# Designing a minibinder for Thermodesulfobium FliW

The binder covers a largely hydrophobic surface on the flagellar assembly factor FliW from Thermodesulfobium. Strands form its floor, with loops and short helical segments around the edge.

Target sequence: MQKKDEINNETGIIKFPRGVYGFEGEKNFKISIPDKSMPLAYLQEISSNLRFIVVDAFSVFKDYDVVIEKYDADAINLEKEEDAIVLCIVNMKNPVQDSTVNLLAPLVINKKNKVGIQIIMDKSSYSVEEPLFLATKSSS

Starting binder: LELKNPEDKKEMEEMFEEMNKELEEEEDPDEKEVLFFFLLSKIFSFIFSKLGIDDYGRALRDFIN

Predicted complex (target, then binder):
Amino acid sequence: MQKKDEINNETGIIKFPRGVYGFEGEKNFKISIPDKSMPLAYLQEISSNLRFIVVDAFSVFKDYDVVIEKYDADAINLEKEEDAIVLCIVNMKNPVQDSTVNLLAPLVINKKNKVGIQIIMDKSSYSVEEPLFLATKSSS
Amino acid sequence: LELKNPEDKKEMEEMFEEMNKELEEEEDPDEKEVLFFFLLSKIFSFIFSKLGIDDYGRALRDFIN
Repeated sequence: MQKKDEINNETGIIKFPRGVYGFEGEKNFKISIPDKSMPLAYLQEISSNLRFIVVDAFSVFKDYDVVIEKYDADAINLEKEEDAIVLCIVNMKNPVQDSTVNLLAPLVINKKNKVGIQIIMDKSSYSVEEPLFLATKSSS
Repeated sequence: LELKNPEDKKEMEEMFEEMNKELEEEEDPDEKEVLFFFLLSKIFSFIFSKLGIDDYGRALRDFIN
């Protein structure tokens, strides 16, 4: 089969020179957005079966605050904060309402050069398993 | 995300119950993840509509263009 639109097109590839935490050898990803009206996408490594579900966490968590230290910004040549795209990995759980999102270690992508890193905001109070959906409040 | 209206919360809970039934029936891990993604999209659409949120997915739009 002809490869989809990702073949022979470096503009479609996002490089993570340091990989993703736990997968440091996996460095070349593509984003696939099956429903363009939703804040969800796949982040697929192009040479393996590694795939993450990622979310635009600002659409889901209004008060989400990402601090990009100079060290991290320099690693991806990020000159302006407006050039940064922030995506968070979704953890599928059973039951589905218990699914979580990693707000502690977002993926930060410089949209000018398509280079990304995963940062760890270890000074924050965020968790790697933040609830994606709030409880129904029946307990109150 | 938090829904305030009790009737909307009940509808969301019913959506989750149906989602979990559909996911349990899918035994192929790869197909289960695809189904999970689509079901998440449906629940997000419901929640965003109820909260009046229409400025979502902005970061992902940059990858479409």

The structures are computer models, and every effect on binding is predicted from them rather than measured.

The 65-residue binder has three helices. Helix 1 runs past target Pro95, Val96 and Gln97. Helix 2 lays a row of phenylalanines across the surface that includes target Leu40, Ile53 and Phe133, and helix 3 reaches target Ile85 and Leu87. Substitutions always refer to the binder. Each design is built on and compared with the baseline, the best design up to that point.

## Helix 1 and the aromatic face of helix 2

With N20E, in helix 1, computed binding goes down. Binder Asn20 rests against target Pro95 and Val96 and hydrogen-bonds to the Val96 backbone and to Gln97. Glutamate keeps the Pro95 contact and a backbone bond, but loses the Gln97 bond and the packing against Val96. A longer, charged side chain probably fits this edge less well than a compact amide.

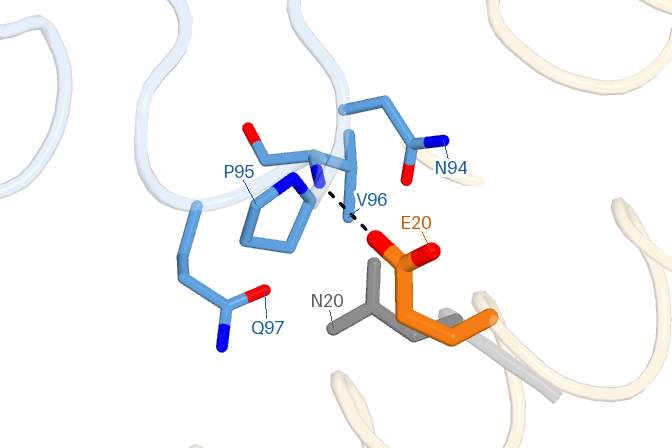
N20E beside target Pro95, Val96 and Gln97, with the old side chain in gray, the new one in orange and target residues in blue. In every panel, a dashed line is a polar contact in that particular model; the text follows the consensus of the predictions, so the two can differ.

E13D leaves the ranking about where it was. Binder Glu13, in helix 1, only grazes target Thr136, and the shorter aspartate has no consistent partner. There seems to be little here to lose.

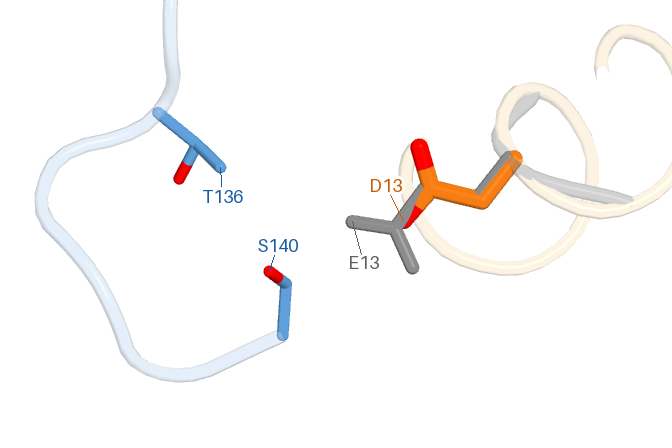
E13D with target Thr136 and Ser140.

F37Y+F48Y, both in helix 2, also ranks level with the baseline. Binder Tyr37 keeps the phenylalanine's contacts with target Pro34, Leu40, Ala41, Tyr42 and Ile53, and adds hydrogen bonds to the backbone of Asp35 and Leu40. Binder Tyr48 stays against target Pro39 and bonds to the Ser59 backbone. Meanwhile, binder Leu1, Gly57 and Ala59 lose backbone bonds to the target. Those losses, or the cost of taking hydroxyls out of water, may cancel the gains.

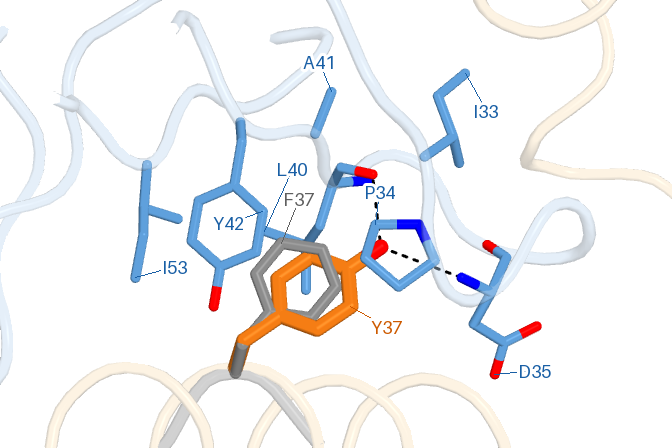
F37Y, from the paired substitution, among target Pro34, Asp35, Leu40, Tyr42 and Ile53.

M19A makes no appreciable difference to computed binding. Methionine at this helix 1 position touches target Val96, which alanine cannot reach. Binder Phe16, Leu23 and Phe36 also surround that valine, so the methionine may be redundant. It stays in the baseline.

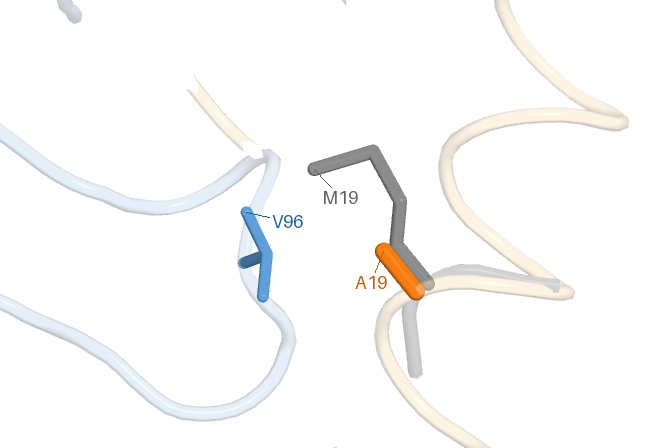
M19A next to target Val96.

The ranking holds steady with K9Q. Binder Lys9, early in helix 1, has no lasting contact with the target, and glutamine merely brushes target Ala135. The position appears too peripheral for its charge to matter much.

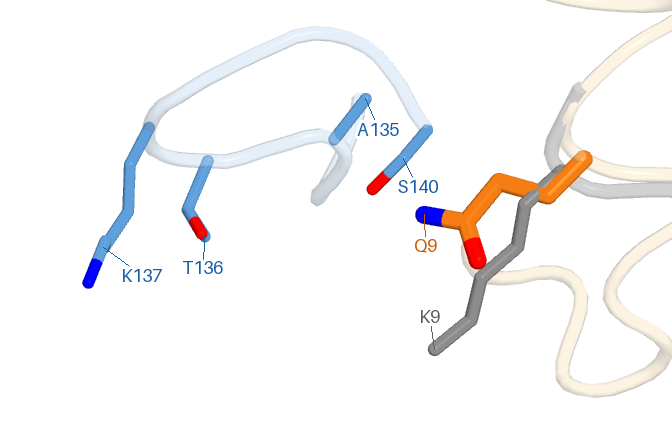
K9Q near target Ala135, Thr136 and Lys137.

## The start of helix 3 and the polar contacts

G57A, at the start of helix 3, is neutral for computed binding. The glycine backbone hydrogen-bonds to target Ser59, whereas alanine lies against target Ser37 and Met38. This looks like an even trade. Binder Ala59 also loses its hold on target Asp56, but that happens in many of the designs so far and says little about this one.

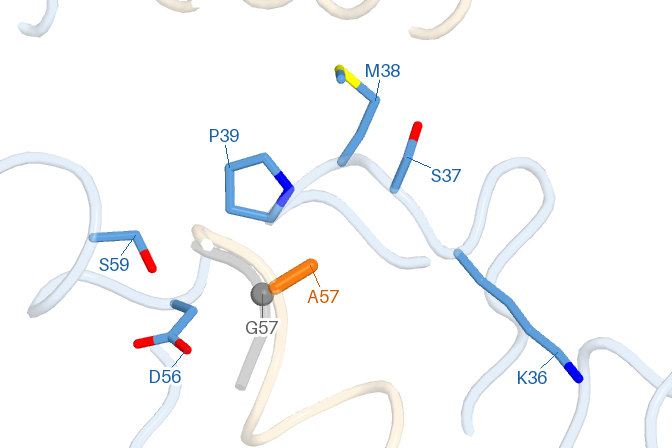
G57A with target Ser37, Met38, Asp56 and Ser59.

N20M ranks lower. Methionine preserves the packing against target Pro95 and Val96, but the hydrogen bonds to the Val96 backbone and Gln97 disappear. Both replacements for binder Asn20 are longer and both lose Gln97, which suggests that the position needs a short side chain with well-placed polar groups.

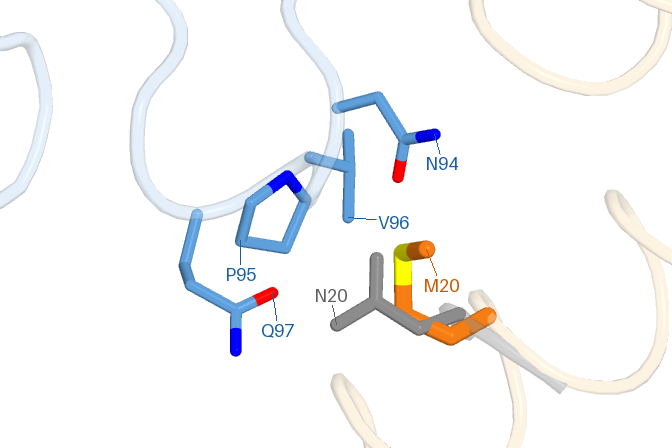
N20M alongside target Pro95, Val96 and Gln97.

Computed binding is essentially unchanged by E33N. Binder Glu33, near the start of helix 2, forms a salt bridge with target Arg51, and asparagine replaces it with a neutral hydrogen bond. The charge pairing appears dispensable, perhaps because water competes for both partners.

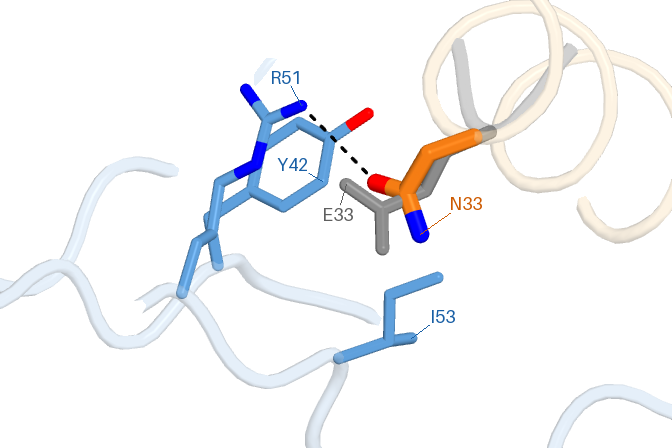
E33N facing target Tyr42, Arg51 and Ile53.

## The target's C-terminal stretch

E13Y+I43K sends computed binding down. Binder Tyr13 skims target Thr136 just as glutamate does. In helix 2, binder Ile43 sits against target Phe133, and lysine gives up that contact while bringing a charge toward a hydrophobic patch. Binder Leu1 also loses its backbone bond to target Leu134. The lysine is the likelier cause, although neither substitution is tested alone.

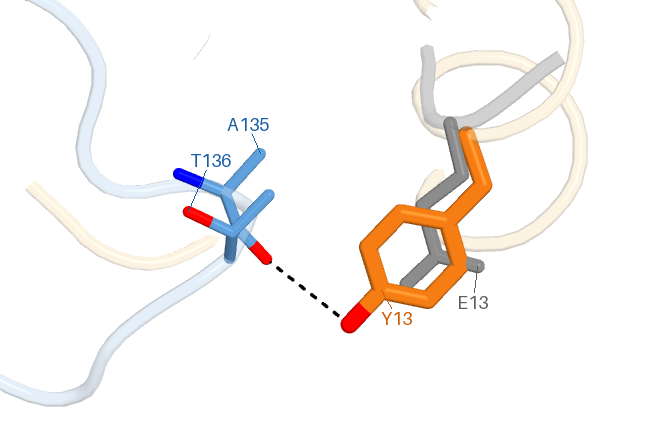
E13Y, from the paired substitution, near target Ala135 and Thr136.

K9M neither raises nor lowers the ranking appreciably. Methionine settles against target Ala135, which lysine does not, but the small patch it covers evidently adds little. The starting sequence remains the baseline.

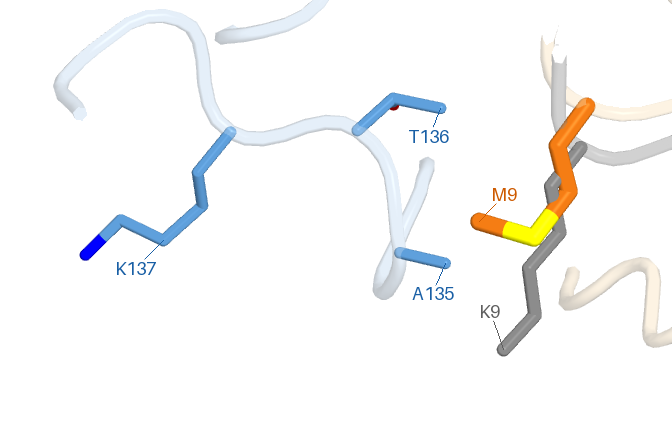
K9M with target Ala135, Thr136 and Lys137.

## Helix 2 and the target's strands

With E33Q, computed binding goes up. In place of the salt bridge, binder Gln33 hydrogen-bonds to both the side chain and the backbone of target Arg51, and lies against Arg51 and Ile53. The backbone of binder Asp30 gains a bond to Arg51 too. Removing the charge is unlikely to be the whole explanation, since asparagine also does that. Glutamine combines glutamate's reach with an amide that can donate and accept hydrogen bonds, which probably seats it closer to the strand. E33Q enters the baseline.

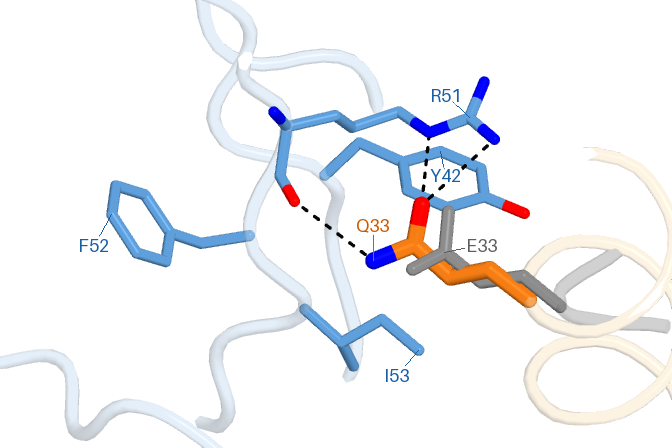
E33Q against target Tyr42, Arg51, Phe52 and Ile53.

S41F+L60I ranks below the new baseline. In helix 2, binder Phe41 keeps the serine's contact with target Met38 and extends to Asp35. In helix 3, binder Leu60 fills a pocket lined by target Ile33, Pro39, Leu40, Ala41 and Leu87, and isoleucine trades Ala41 for Asp56. Either a bulky ring beside an acidic loop residue or altered branching in the pocket could be responsible.

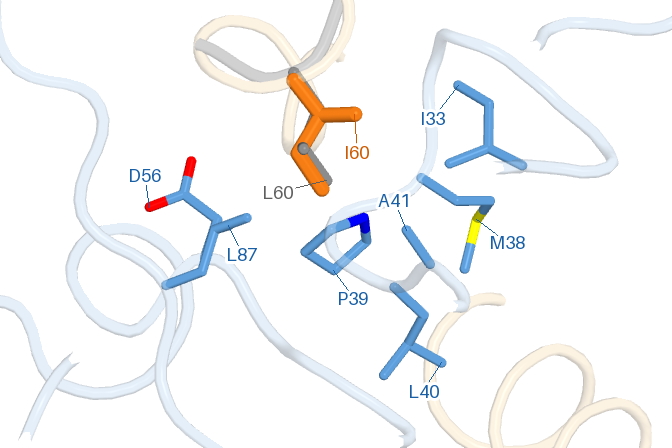
L60I, from the paired substitution, among target Ile33, Pro39, Leu40, Ala41, Asp56 and Leu87.

D30E has no clear effect on computed binding. This helix 2 residue bonds to target Arg51 through its backbone, and does so with either acid. That plausibly explains why extra side-chain length changes little.

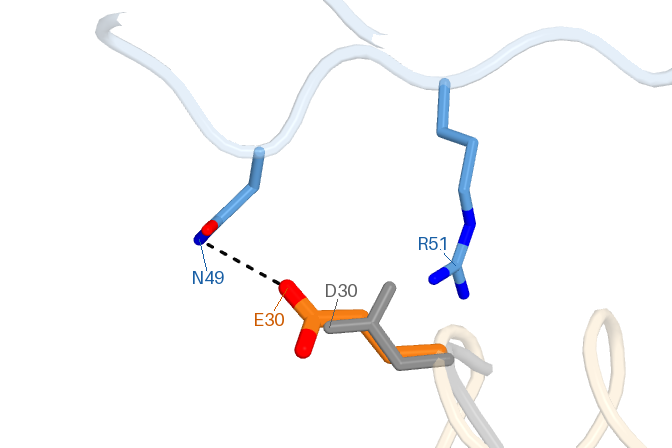
D30E near target Asn49 and Arg51.

## The connecting loop and the helices before it

Computed binding rises sharply with L40V+Y56P. Binder Val40, in helix 2, keeps the leucine's contacts with target Leu40 and Phe133. Binder Tyr56, in the loop before helix 3, spreads over target Ser37, Met38 and Pro39. Proline retains only Pro39 of these and gains a backbone hydrogen bond to target Ser59. It may stiffen the entry to helix 3, and the smaller valine may let helix 2 sit more comfortably. The contacts alone do not account for so large a gain, and the credit cannot be divided. Both substitutions are carried forward.

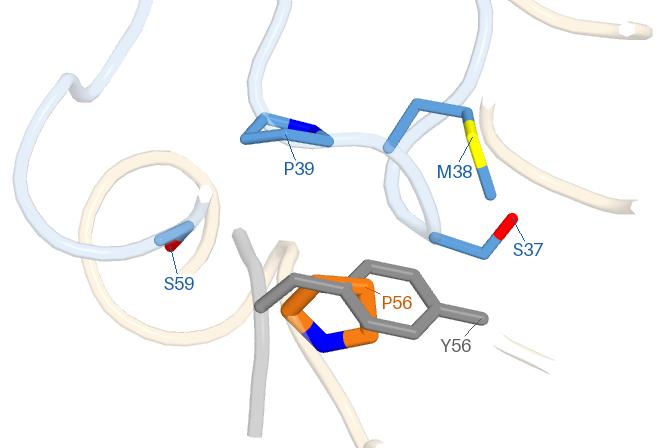
Y56P, from the paired substitution, with target Ser37, Met38, Pro39 and Ser59.

M19A, applied to this baseline, ranks higher. As before, alanine gives up the methionine's contact with target Val96. No new contact explains the gain, and binder Val40 and Phe44 actually lose touch with target Leu40 and Pro39, respectively. The same substitution is neutral in the starting sequence, so its value seems to depend on the substitutions made since. M19A joins the baseline.

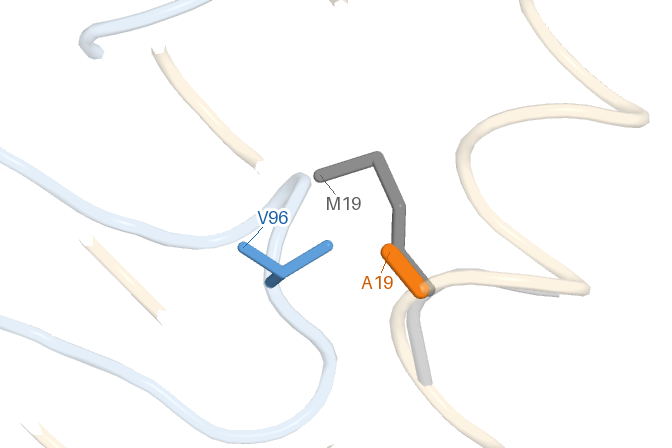
M19A and target Val96.

## Helix 3 and its hydrophobic pockets

L60W lowers computed binding. Tryptophan keeps all of the leucine's pocket partners, reaches target Lys36 and hydrogen-bonds to the backbone of target Met38. However, binder Gly57 loses its backbone bond to target Ser37, and binder Arg61 loses its bond and packing with Lys36. The large ring probably displaces its neighbors from this target loop, costing more than it adds.

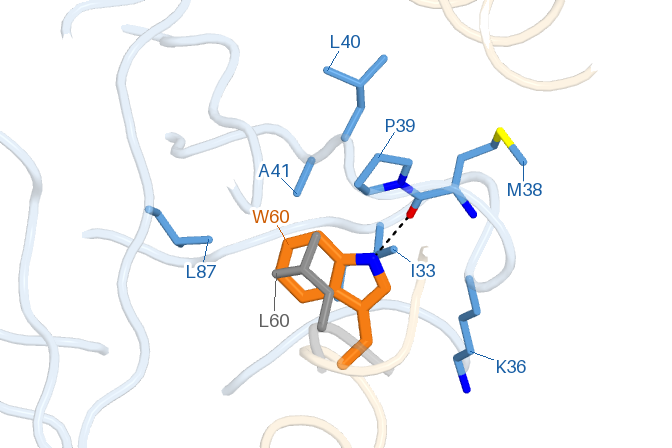
L60W among target Ile33, Lys36, Met38, Pro39, Leu40, Ala41 and Leu87.

F63Q ranks about the same as the baseline. Binder Phe63 touches target Thr11, Ile14, Ile31, Ile85, Ile109, Lys111 and Lys114, while glutamine keeps only Ile85. Binder Leu60 also loses target Leu40, Ala41 and Leu87. The contacts do not explain why so much lost packing costs so little, and the baseline keeps its phenylalanine.

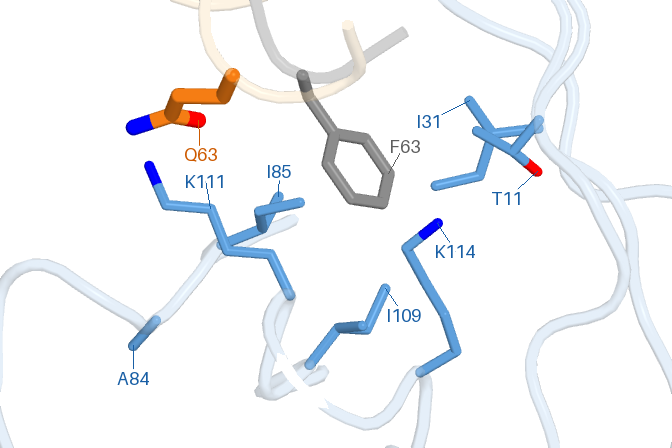
F63Q with target Thr11, Ile31, Ile85, Ile109, Lys111 and Lys114.

## The assembled interface

The best design overall is M19A+E33Q+L40V+Y56P. It ranks far higher than the starting binder, and its interface is modelled with confidence.

Final binder: LELKNPEDKKEMEEMFEEANKELEEEEDPDEKQVLFFFLVSKIFSFIFSKLGIDDPGRALRDFIN

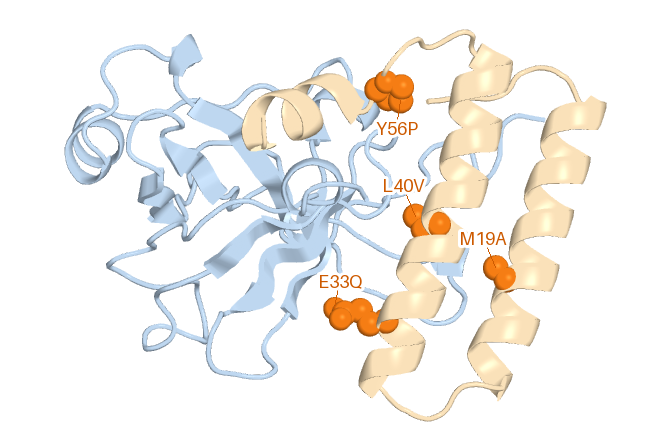
The final complex, with the target in pale blue, the binder in pale orange and side chains that differ from the start as orange spheres.

## What FliW wants from a binder

The predictions favor a hydrophobic helix 2 across the center of the site. Binder Phe36 covers target Ile53, Val90, Met92 and Val96, and Phe37 covers the area from Pro34 to Tyr42. Binder Val40, Ile43, Phe44 and Ile47 gather around target Phe133, with Phe16 joining from helix 1. Positions 16, 36, 44 and 47 are never varied, so the case for them rests on contacts alone.

At the edges, the predictions favor neutral amides of the appropriate length: asparagine at binder position 20 for target Val96 and Gln97, and glutamine at 33 for target Arg51. Leucine is the preferred residue tried at binder position 60. Val40 and Pro56 are best kept as a pair, and with them and Gln33 in place, alanine is favored at 19. Binder positions 9, 13 and 30 tolerate the single substitutions tried, as does 63 despite its broad contacts.

The choices to avoid are glutamate or methionine at binder position 20, tryptophan at 60, and the pairs E13Y+I43K and S41F+L60I. Added contacts alone are a poor guide on this surface, where the predictions seem to reward side chains that fit without disturbing their neighbors.